# Designing a Minibinder Against an Aldolase from Pseudomonadota

Our target is 2,4-dihydroxyhept-2-ene-1,7-dioic acid aldolase, from Pseudomonadota, and its sequence here may be one domain of the protein.

Target sequence: MIASNTTIQTARARLYMRLLYKHFGHLVGVERNGESACLIKFGFGTGDMTTVDDELTLTARADDEMSLARVETVLESHLERFAFREGLIVNWSRAYRKSSTQRVD

Starting minibinder, 87 residues: SPTPEERAEVEEALRKGEEVIEKLETEEGKRELLEGGKTAKEFAEAGDSLLRLADKLEDDEELFDALYNVIAELHELRQEILEEAAQ

Every structure and every binding outcome I describe was computed by a model; none was measured at the bench.

## Trial 1: H75→E

We began on helix 4 of the binder, at H75. In the starting design, this histidine's side chain hydrogen-bonded to the backbone of the target's R81 and packed against R81 and F84. The substitution put a glutamate there.

With H75→E, predicted binding improved, so E75 was carried forward into the working design.

In the model, E75 formed a salt bridge with R81 and packed against R81, F82 and F84. Nearby, the binder's L51 also picked up R12 and R85. The likely reason is charge: an acid suits an arginine.

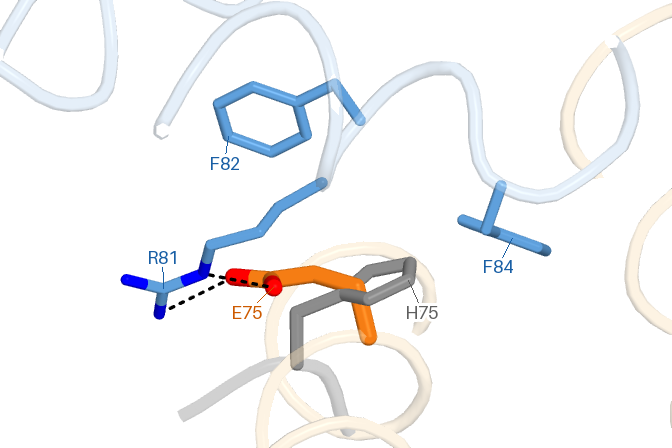
Close-up of H75→E, old side chain gray and new one orange, with the target's R81, F82 and F84 in blue. Throughout, dashed lines are the polar contacts of just the one model drawn; only those that persist from model to model count as bonds in the text.

## Trial 2: D59→N

Next came a loop residue, D59. It made no favorable contact, but its negative charge sat close to another one, the target's E35. Asparagine is nearly the same size and carries no charge.

D59→N was worth a look, because it didn't move predicted binding to the target. The working design stayed as it was, with D59 in place.

N59 settled into no steady contact with the target. Removing the like charge should have been mildly helpful on paper, but perhaps the two acids were never close enough for it to matter.

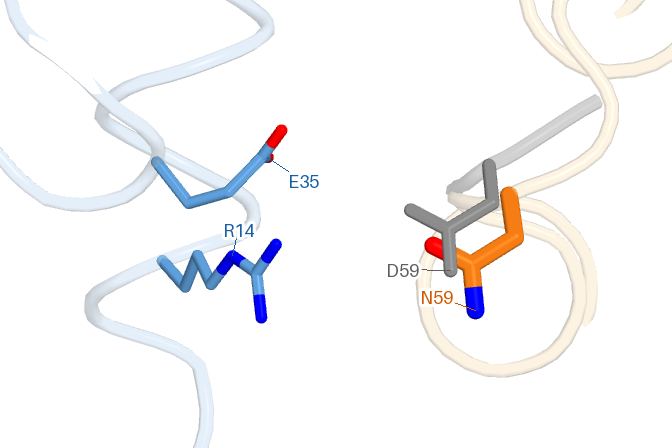
Close-up of D59→N, with the target's R14 and E35 drawn.

## Trial 3: R52→E + A54→K + E58→D

Here three substitutions went in together. On helix 3, R52 only grazed the target's R12, and A54 only grazed L15. In the loop that follows, E58 was much busier: it packed against R14, formed a salt bridge with it, and made a hydrogen bond from its own backbone to R18.

According to the prediction, the R52→E + A54→K + E58→D variant bound the target far worse than the working design, and it was dropped.

E52 still just grazed R12, while K54 now packed against A11. D58 kept only slight contact with R14 and R18, and its salt bridge was gone. Aspartate is shorter than glutamate, so loss of reach is a plausible contributor, but the trial can't separate the three changes.

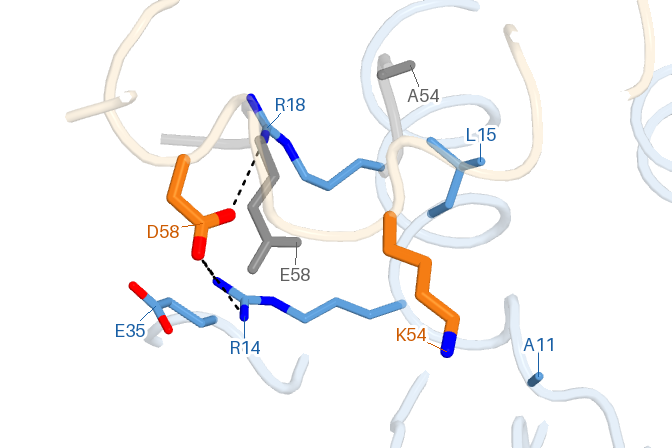
Close-up of E58→D and A54→K, with the target's A11, R14, L15, R18 and E35 drawn.

## Trial 4: D48→E + L51→I + R52→E

We stayed on helix 3. D48 packed against the target's R85 and held a salt bridge with it. L51 packed against R12, L15, F84 and R85. R52, as before, only grazed R12.

Bottom line on D48→E + L51→I + R52→E: much poorer predicted binding. None of the three was kept.

E48 preserved both the packing and the salt bridge with R85, and E52 still barely reached R12. I51, however, packed only against R12, and the binder's E75 lost its salt bridge with R81. Isoleucine is as greasy as leucine but differently shaped, so a poorer fit at 51 may be part of the story. The combination leaves that unproven.

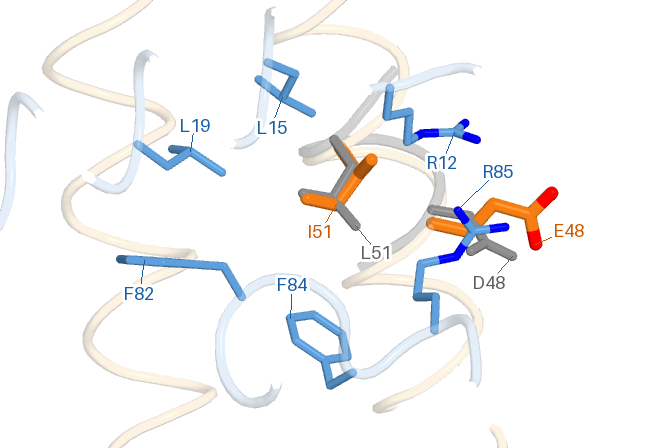
Close-up of L51→I and D48→E, with the target's R12, L15, L19, F82, F84 and R85 drawn.

## Trial 5: L51→W

This trial changed position 51 by itself. The working design's L51 touched R12, L15, F84 and R85, a mix of greasy and arginine surface, and tryptophan offered a much larger aromatic side chain.

We checked L51→W in silico; it looked like a large downgrade for the binder. L51 stayed.

The model could not place the variant with any confidence, so there are no new contacts to interpret. Size is the obvious suspect, since tryptophan may simply be too big for the space leucine filled.

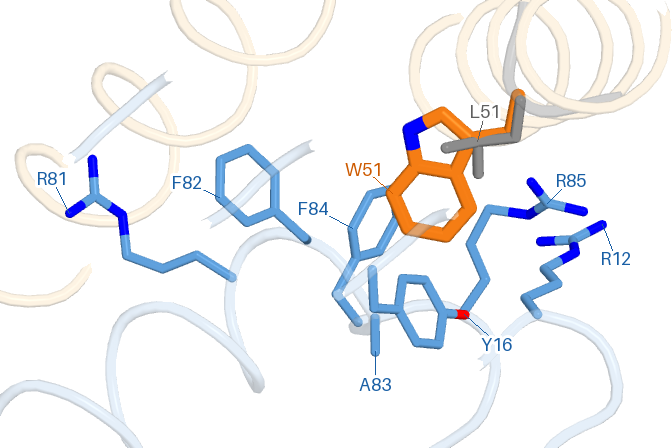
Close-up of L51→W, with the target's R12, Y16, R81, F82, A83, F84 and R85 drawn.

## Trial 6: A54→E + Y68→M + I71→A

A54 on helix 3 only grazed the target's L15. On helix 4, Y68 packed against L19, K22, H23, H26 and F82, and I71 packed against F82. All three changed at once.

Flag on A54→E + Y68→M + I71→A: a possible large loss of affinity, by prediction. The working design was unchanged.

Again the model gave no reliable placement, so contacts can't explain the drop. Both helix 4 changes gave up side chains that had been touching the target, Y68's aromatic ring among them, but no single substitution can be blamed.

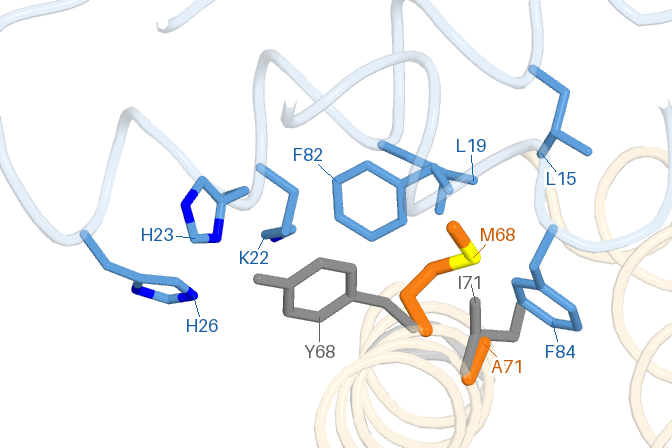
Close-up of Y68→M and I71→A, the variant laid onto the earlier design's pose, with the target's L15, L19, K22, H23, H26, F82 and F84 drawn.

## Trial 7: D55→W

D55 sits near the end of helix 3, where it packed against the target's L15. Tryptophan replaced a small acid with a large, greasy ring.

With D55→W, predicted binding weakened sharply, and D55 was retained.

W55 still packed against L15, while L51 lost its contact with R12. Those contacts alone hardly account for so large a drop. One possibility is charge: the target shows several arginines on this side, and the substitution removed an acid.

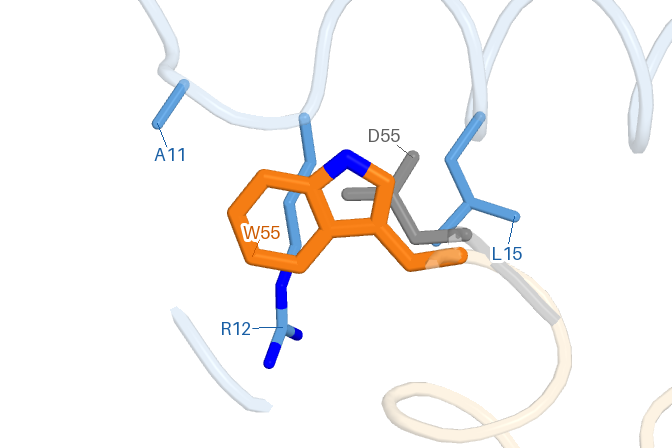
Close-up of D55→W, with the target's A11, R12 and L15 drawn.

## Trial 8: D48→N + F64→Y + E75→D

This one touched three contact residues. D48 packed against R85 and bridged to it; F64, on helix 4, packed against L15, R18 and L19; E75 packed against R81, F82 and F84, with a salt bridge to R81.

D48→N + F64→Y + E75→D was worth a look, because it greatly impaired predicted binding to the target. All three original residues stayed.

No trustworthy pose came back. N48 lacks the charge that had paired with R85, which may have hurt, but the changes at 64 and 75 came along with it and the blame can't be divided.

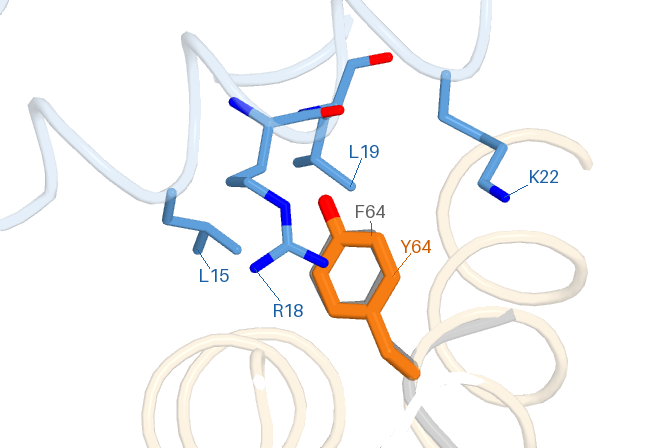
Close-up of F64→Y, the variant laid onto the earlier design's pose, with the target's L15, R18, L19 and K22 drawn.

## Trial 9: Y68→F

Now Y68 on its own. It packed against the target's L19, K22, H23, H26 and F82. Phenylalanine keeps the ring and removes only the hydroxyl.

According to the prediction, the Y68→F variant bound the target worse than the working design, so the tyrosine remained.

F68 kept its packing against L19, K22, H23 and F82 but lost H26. The binder's F64 and D65 both gained packing against K22, apparently without making up the difference. The missing polar hydroxyl, in a neighborhood with two histidines, is the likeliest reason.

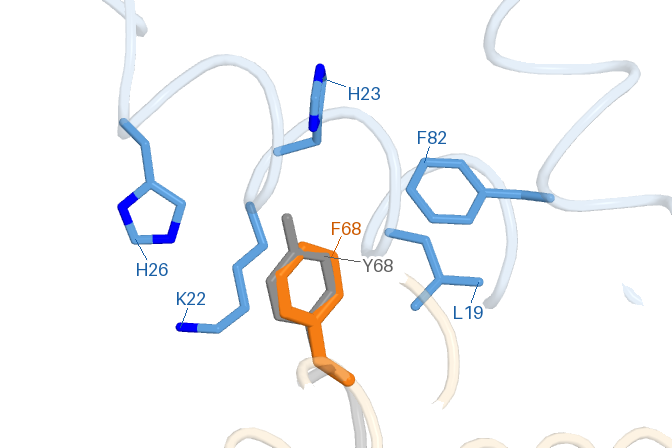
Close-up of Y68→F, with the target's L19, K22, H23, H26 and F82 drawn.

## Trial 10: Y68→K

Same position, same starting contacts, but a very different side chain: lysine is long, flexible and positively charged.

Bottom line on Y68→K: much poorer predicted binding. Y68 was kept.

K68 packed against L19, K22, H23 and F82, again without H26. Around it, D65 lost its salt bridge with the target's K22, and E58 lost both its packing against R14 and its backbone hydrogen bond to R18. Losing the aromatic ring probably mattered, and a second positive charge beside K22 would not have helped.

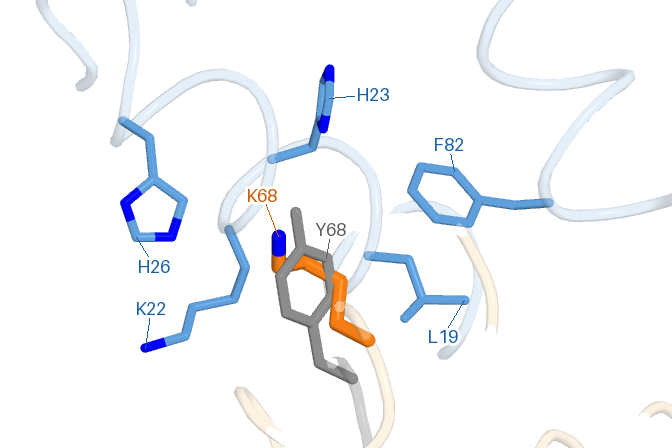
Close-up of Y68→K, with the target's L19, K22, H23, H26 and F82 drawn.

## Trial 11: E58→I + F64→Y + E75→H

Three more together. E58 packed against R14, bridged to it, and hydrogen-bonded through its backbone to R18. F64 packed against L15, R18 and L19. E75 packed against R81, F82 and F84 and bridged to R81; the substitution returned it to the starting histidine.

We checked E58→I + F64→Y + E75→H in silico; it looked like a large downgrade. The working design carried on unaltered.

The whole binder shifted in the model. I58 packed against L19 and K22, Y64 hydrogen-bonded to H23, and H75 sat against E80, R81 and F84, with a hydrogen bond to the backbone of E80. New salt bridges formed from D48 to R12 and from D55 to R18, but L51 lost R12, L15 and R85. Two acids that had faced arginines were gone, which may be why the old pose didn't hold.

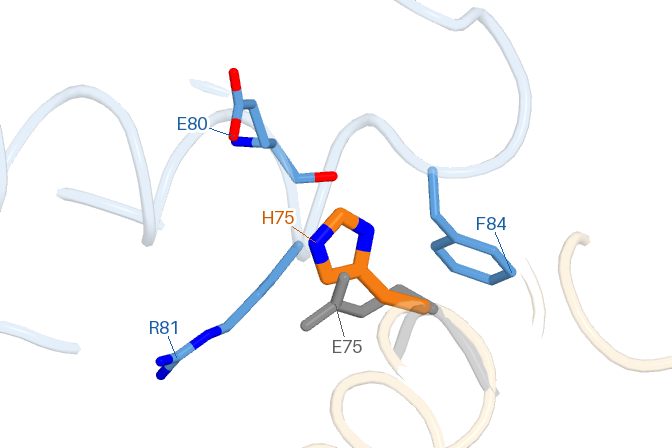
Close-up of E75→H, the old binder laid onto the new pose, with the target's E80, R81 and F84 drawn.

## Trial 12: D55→T + F64→M + D65→N

D55 packed against L15; F64 packed against L15, R18 and L19; D65, beside it on helix 4, formed a salt bridge with the target's K22.

Flag on D55→T + F64→M + D65→N: a possible large loss of affinity, by prediction. None was adopted.

The model found no dependable placement, so the contacts offer no explanation. Two negative charges disappeared facing a basic surface, which may have contributed.

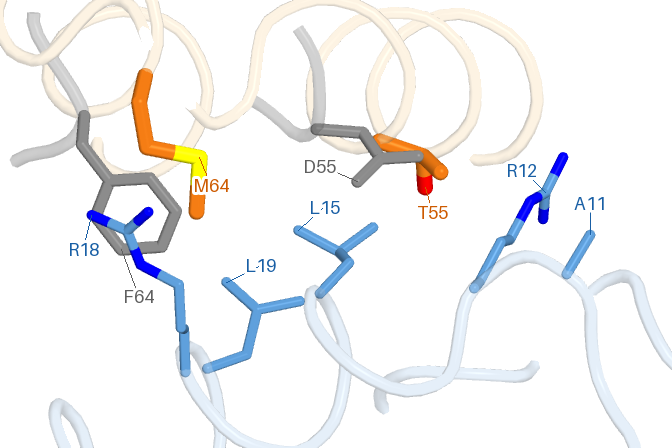
Close-up of F64→M and D55→T, with the target's A11, R12, L15, R18 and L19 drawn.

## Trial 13: D59→N + A72→D + E75→S

D59→N returned, this time with company. D59 still sat near the target's E35. A72, on helix 4, only grazed F82. E75 packed against R81, F82 and F84 and bridged to R81.

With D59→N + A72→D + E75→S, predicted binding improved, and all three substitutions joined the working design.

D72 took over the salt bridge with R81, added a hydrogen bond to it from its own backbone, and packed against F82. S75 hydrogen-bonded to R81 and packed against R81 and F84. Y68 gained a hydrogen bond to H23, while F64 lost L15. N59 again found no steady contact, and alone it had changed nothing, so the gain more likely came from positions 72 and 75. Together they kept an acid on R81, but nothing separates their shares.

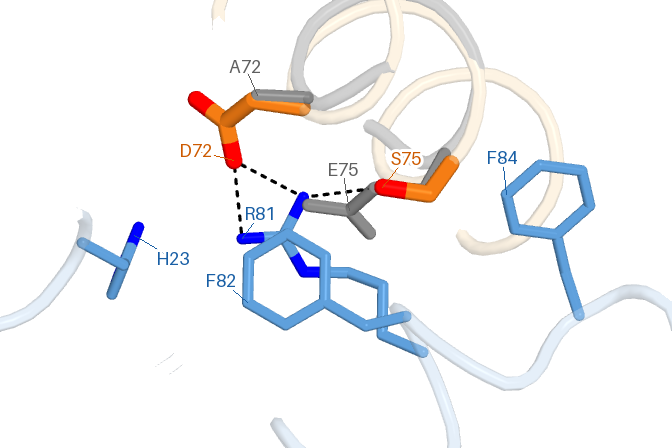
Close-up of E75→S and A72→D, with the target's H23, R81, F82 and F84 drawn.

## Trial 14: F43→N + D65→G + E76→D

F43, on helix 3, packed against F84. D65 bridged to K22. E76, on helix 4, only grazed R81.

F43→N + D65→G + E76→D was worth a look, because it didn't move predicted binding to the target. The working design was left alone.

N43 and G65 barely met their old partners, and D76 packed against R81. L51 lost F84 and D72 lost F82, while A44 gained a backbone hydrogen bond to R85 and D72 a hydrogen bond to H23. Gains and losses may have cancelled.

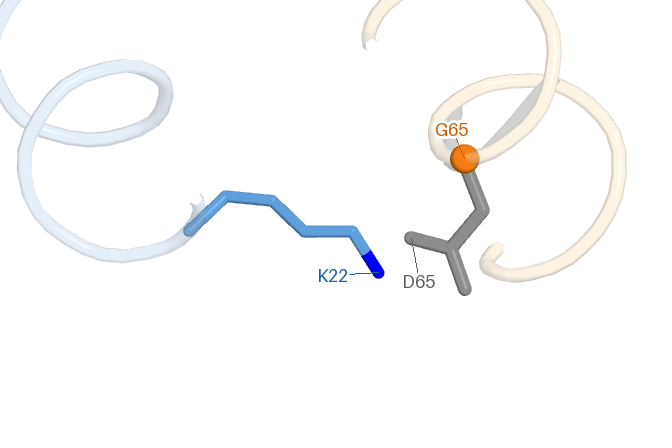
Close-up of D65→G, with the target's K22 drawn.

## Trial 15: F43→Y + L51→W + Y68→E

F43 packed against F84; L51 against R12, L15, F84 and R85; Y68 against K22, H23, H26 and F82, with its hydrogen bond to H23.

According to the prediction, the F43→Y + L51→W + Y68→E variant bound the target far worse than the working design, and it was set aside.

Y43 kept F84. W51 kept R12, F84 and R85 and hydrogen-bonded to the backbone of F82, but lost L15. E68 reached only L19 and K22, and S75 lost F84. Loss of the ring at 68 is a reasonable suspect, alongside the bulk at 51.

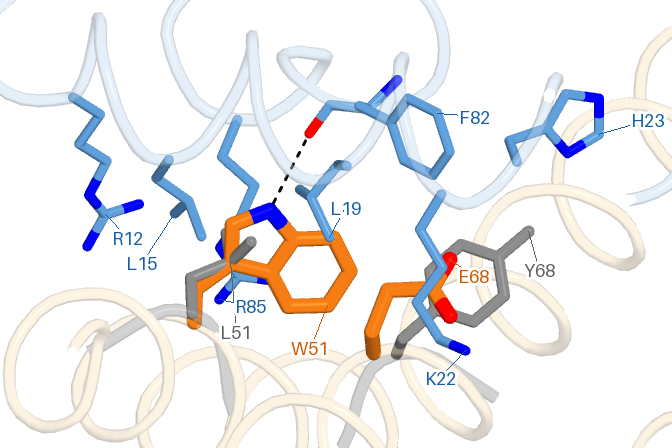
Close-up of L51→W and Y68→E, with the target's R12, L15, L19, K22, H23, F82 and R85 drawn.

## Trial 16: G47→F + D55→F + S75→D

G47, on helix 3, grazed F84 and R85. D55 packed against L15. S75 hydrogen-bonded to R81 and packed against R81 and F84.

Bottom line on G47→F + D55→F + S75→D: poorer predicted binding. The working design kept its glycine, aspartate and serine.

F47 packed against F82 and F84, F55 against R12 and L15, and D75 bridged to R81. Yet L51 lost R12, F84 and R85. The added bulk may have displaced leucine, so new contacts were bought with old ones.

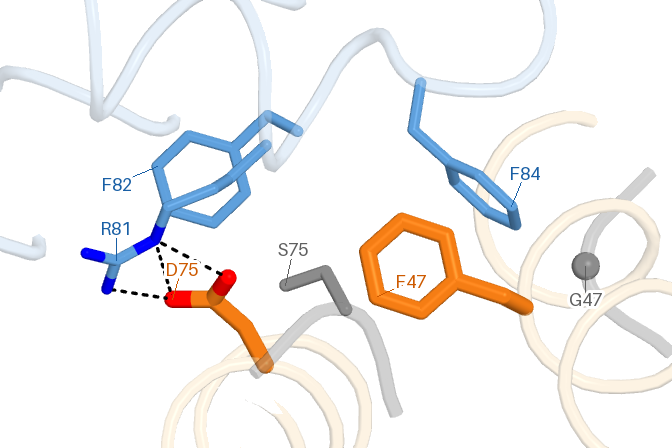
Close-up of S75→D and G47→F, with the target's R81, F82 and F84 drawn.

## Trial 17: R52→K

R52 only grazed the target's R12, and lysine preserves its positive charge.

We checked R52→K in silico; it looked like a wash, and R52 stayed.

K52 grazed R12 just as lightly. With the charge unchanged and so little contact to lose, that is unsurprising.

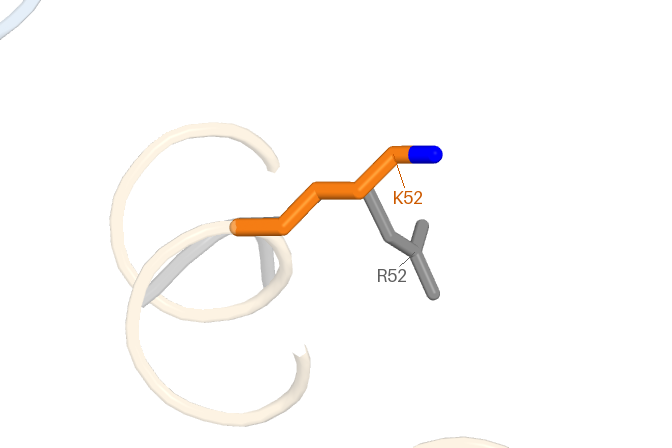
Close-up of R52→K, with no target residue close enough to be drawn.

## Trial 18: Y68→D

Back to Y68, which packed against K22, H23, H26 and F82 and hydrogen-bonded to H23. Aspartate is small and acidic.

Flag on Y68→D: a possible large loss of affinity, by prediction. Y68 was kept once more.

The binder shifted. D68 hydrogen-bonded to H23, bridged to R81 and packed against F82, but K22 and H26 were lost, and L51 gave up R12, L15 and R85. Even a charge suited to this basic surface apparently couldn't replace the large aromatic side chain.

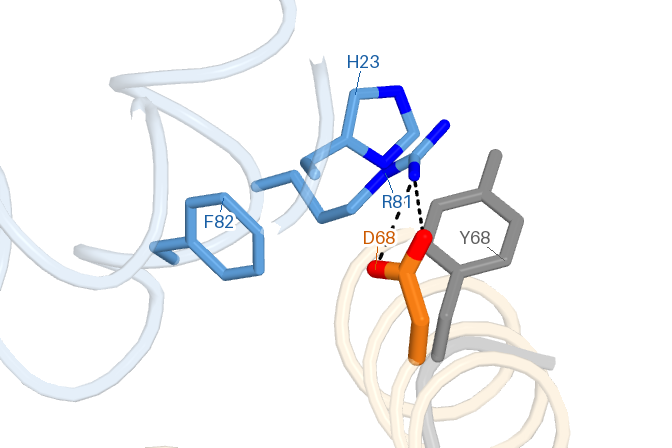
Close-up of Y68→D, the old binder laid onto the new pose, with the target's H23, R81 and F82 drawn.

## Trial 19: A44→H

A44, on helix 3, just grazed R85. Histidine is larger and could reach further.

With A44→H, predicted binding held steady, and A44 remained.

H44 did pack against R85, but D48 already engaged that arginine, so the extra contact may have been redundant.

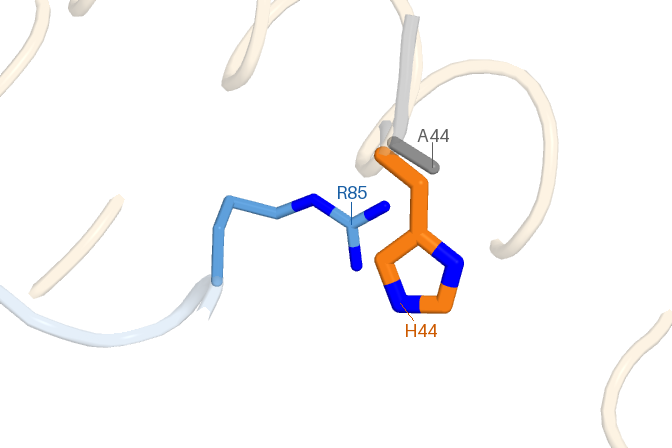
Close-up of A44→H, with the target's R85 drawn.

## The best design

The best design overall was the one from trial 13. It differs from the start by D59→N, A72→D and H75→S, and was predicted to bind far better.

Final sequence: SPTPEERAEVEEALRKGEEVIEKLETEEGKRELLEGGKTAKEFAEAGDSLLRLADKLENDEELFDALYNVIDELSELRQEILEEAAQ

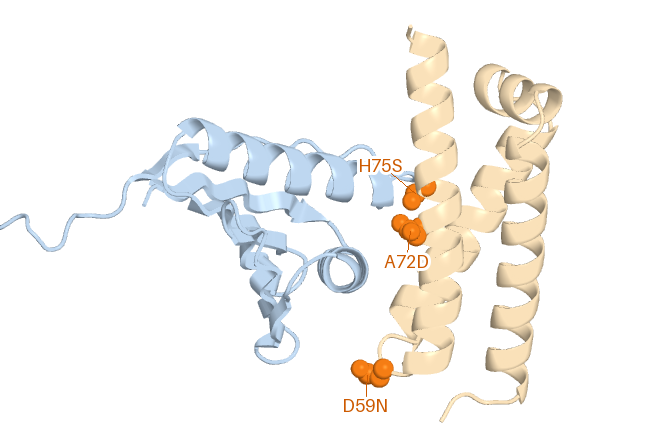
The whole final complex, target pale blue and binder pale orange, with the side chains that differ from the start as orange spheres.

## What this target wants from a binder

The predictions favor acids facing the target's arginines and lysine, with a few well-fitted greasy and aromatic side chains between them.

Position 68 gave the clearest lesson. It wants tyrosine: phenylalanine was worse, lysine and aspartate far worse, and the combinations with methionine or glutamate also fell badly. Position 51 wants leucine, since tryptophan alone cost a great deal and isoleucine failed in company.

R81 wants a polar or acidic partner. Glutamate at 75 beat histidine, and aspartate at 72 with serine at 75 did better still, as a pair. Keep D55, where tryptophan did great harm and threonine and phenylalanine appeared only in losing combinations. Keep E58 and D48 too, for R14 and R85, though the evidence there comes only from combined changes. F64 was likewise never tested alone, but every combination that altered it lost heavily.

Other positions look more forgiving. R52→K, A44→H and D59→N each changed little, and the set that altered F43, D65 and E76 was tolerated as a whole. Avoid extra bulk around L51, loss of the ring at 68, and the assumption that a new contact means stronger binding: several variants gained contacts and were still predicted to bind worse.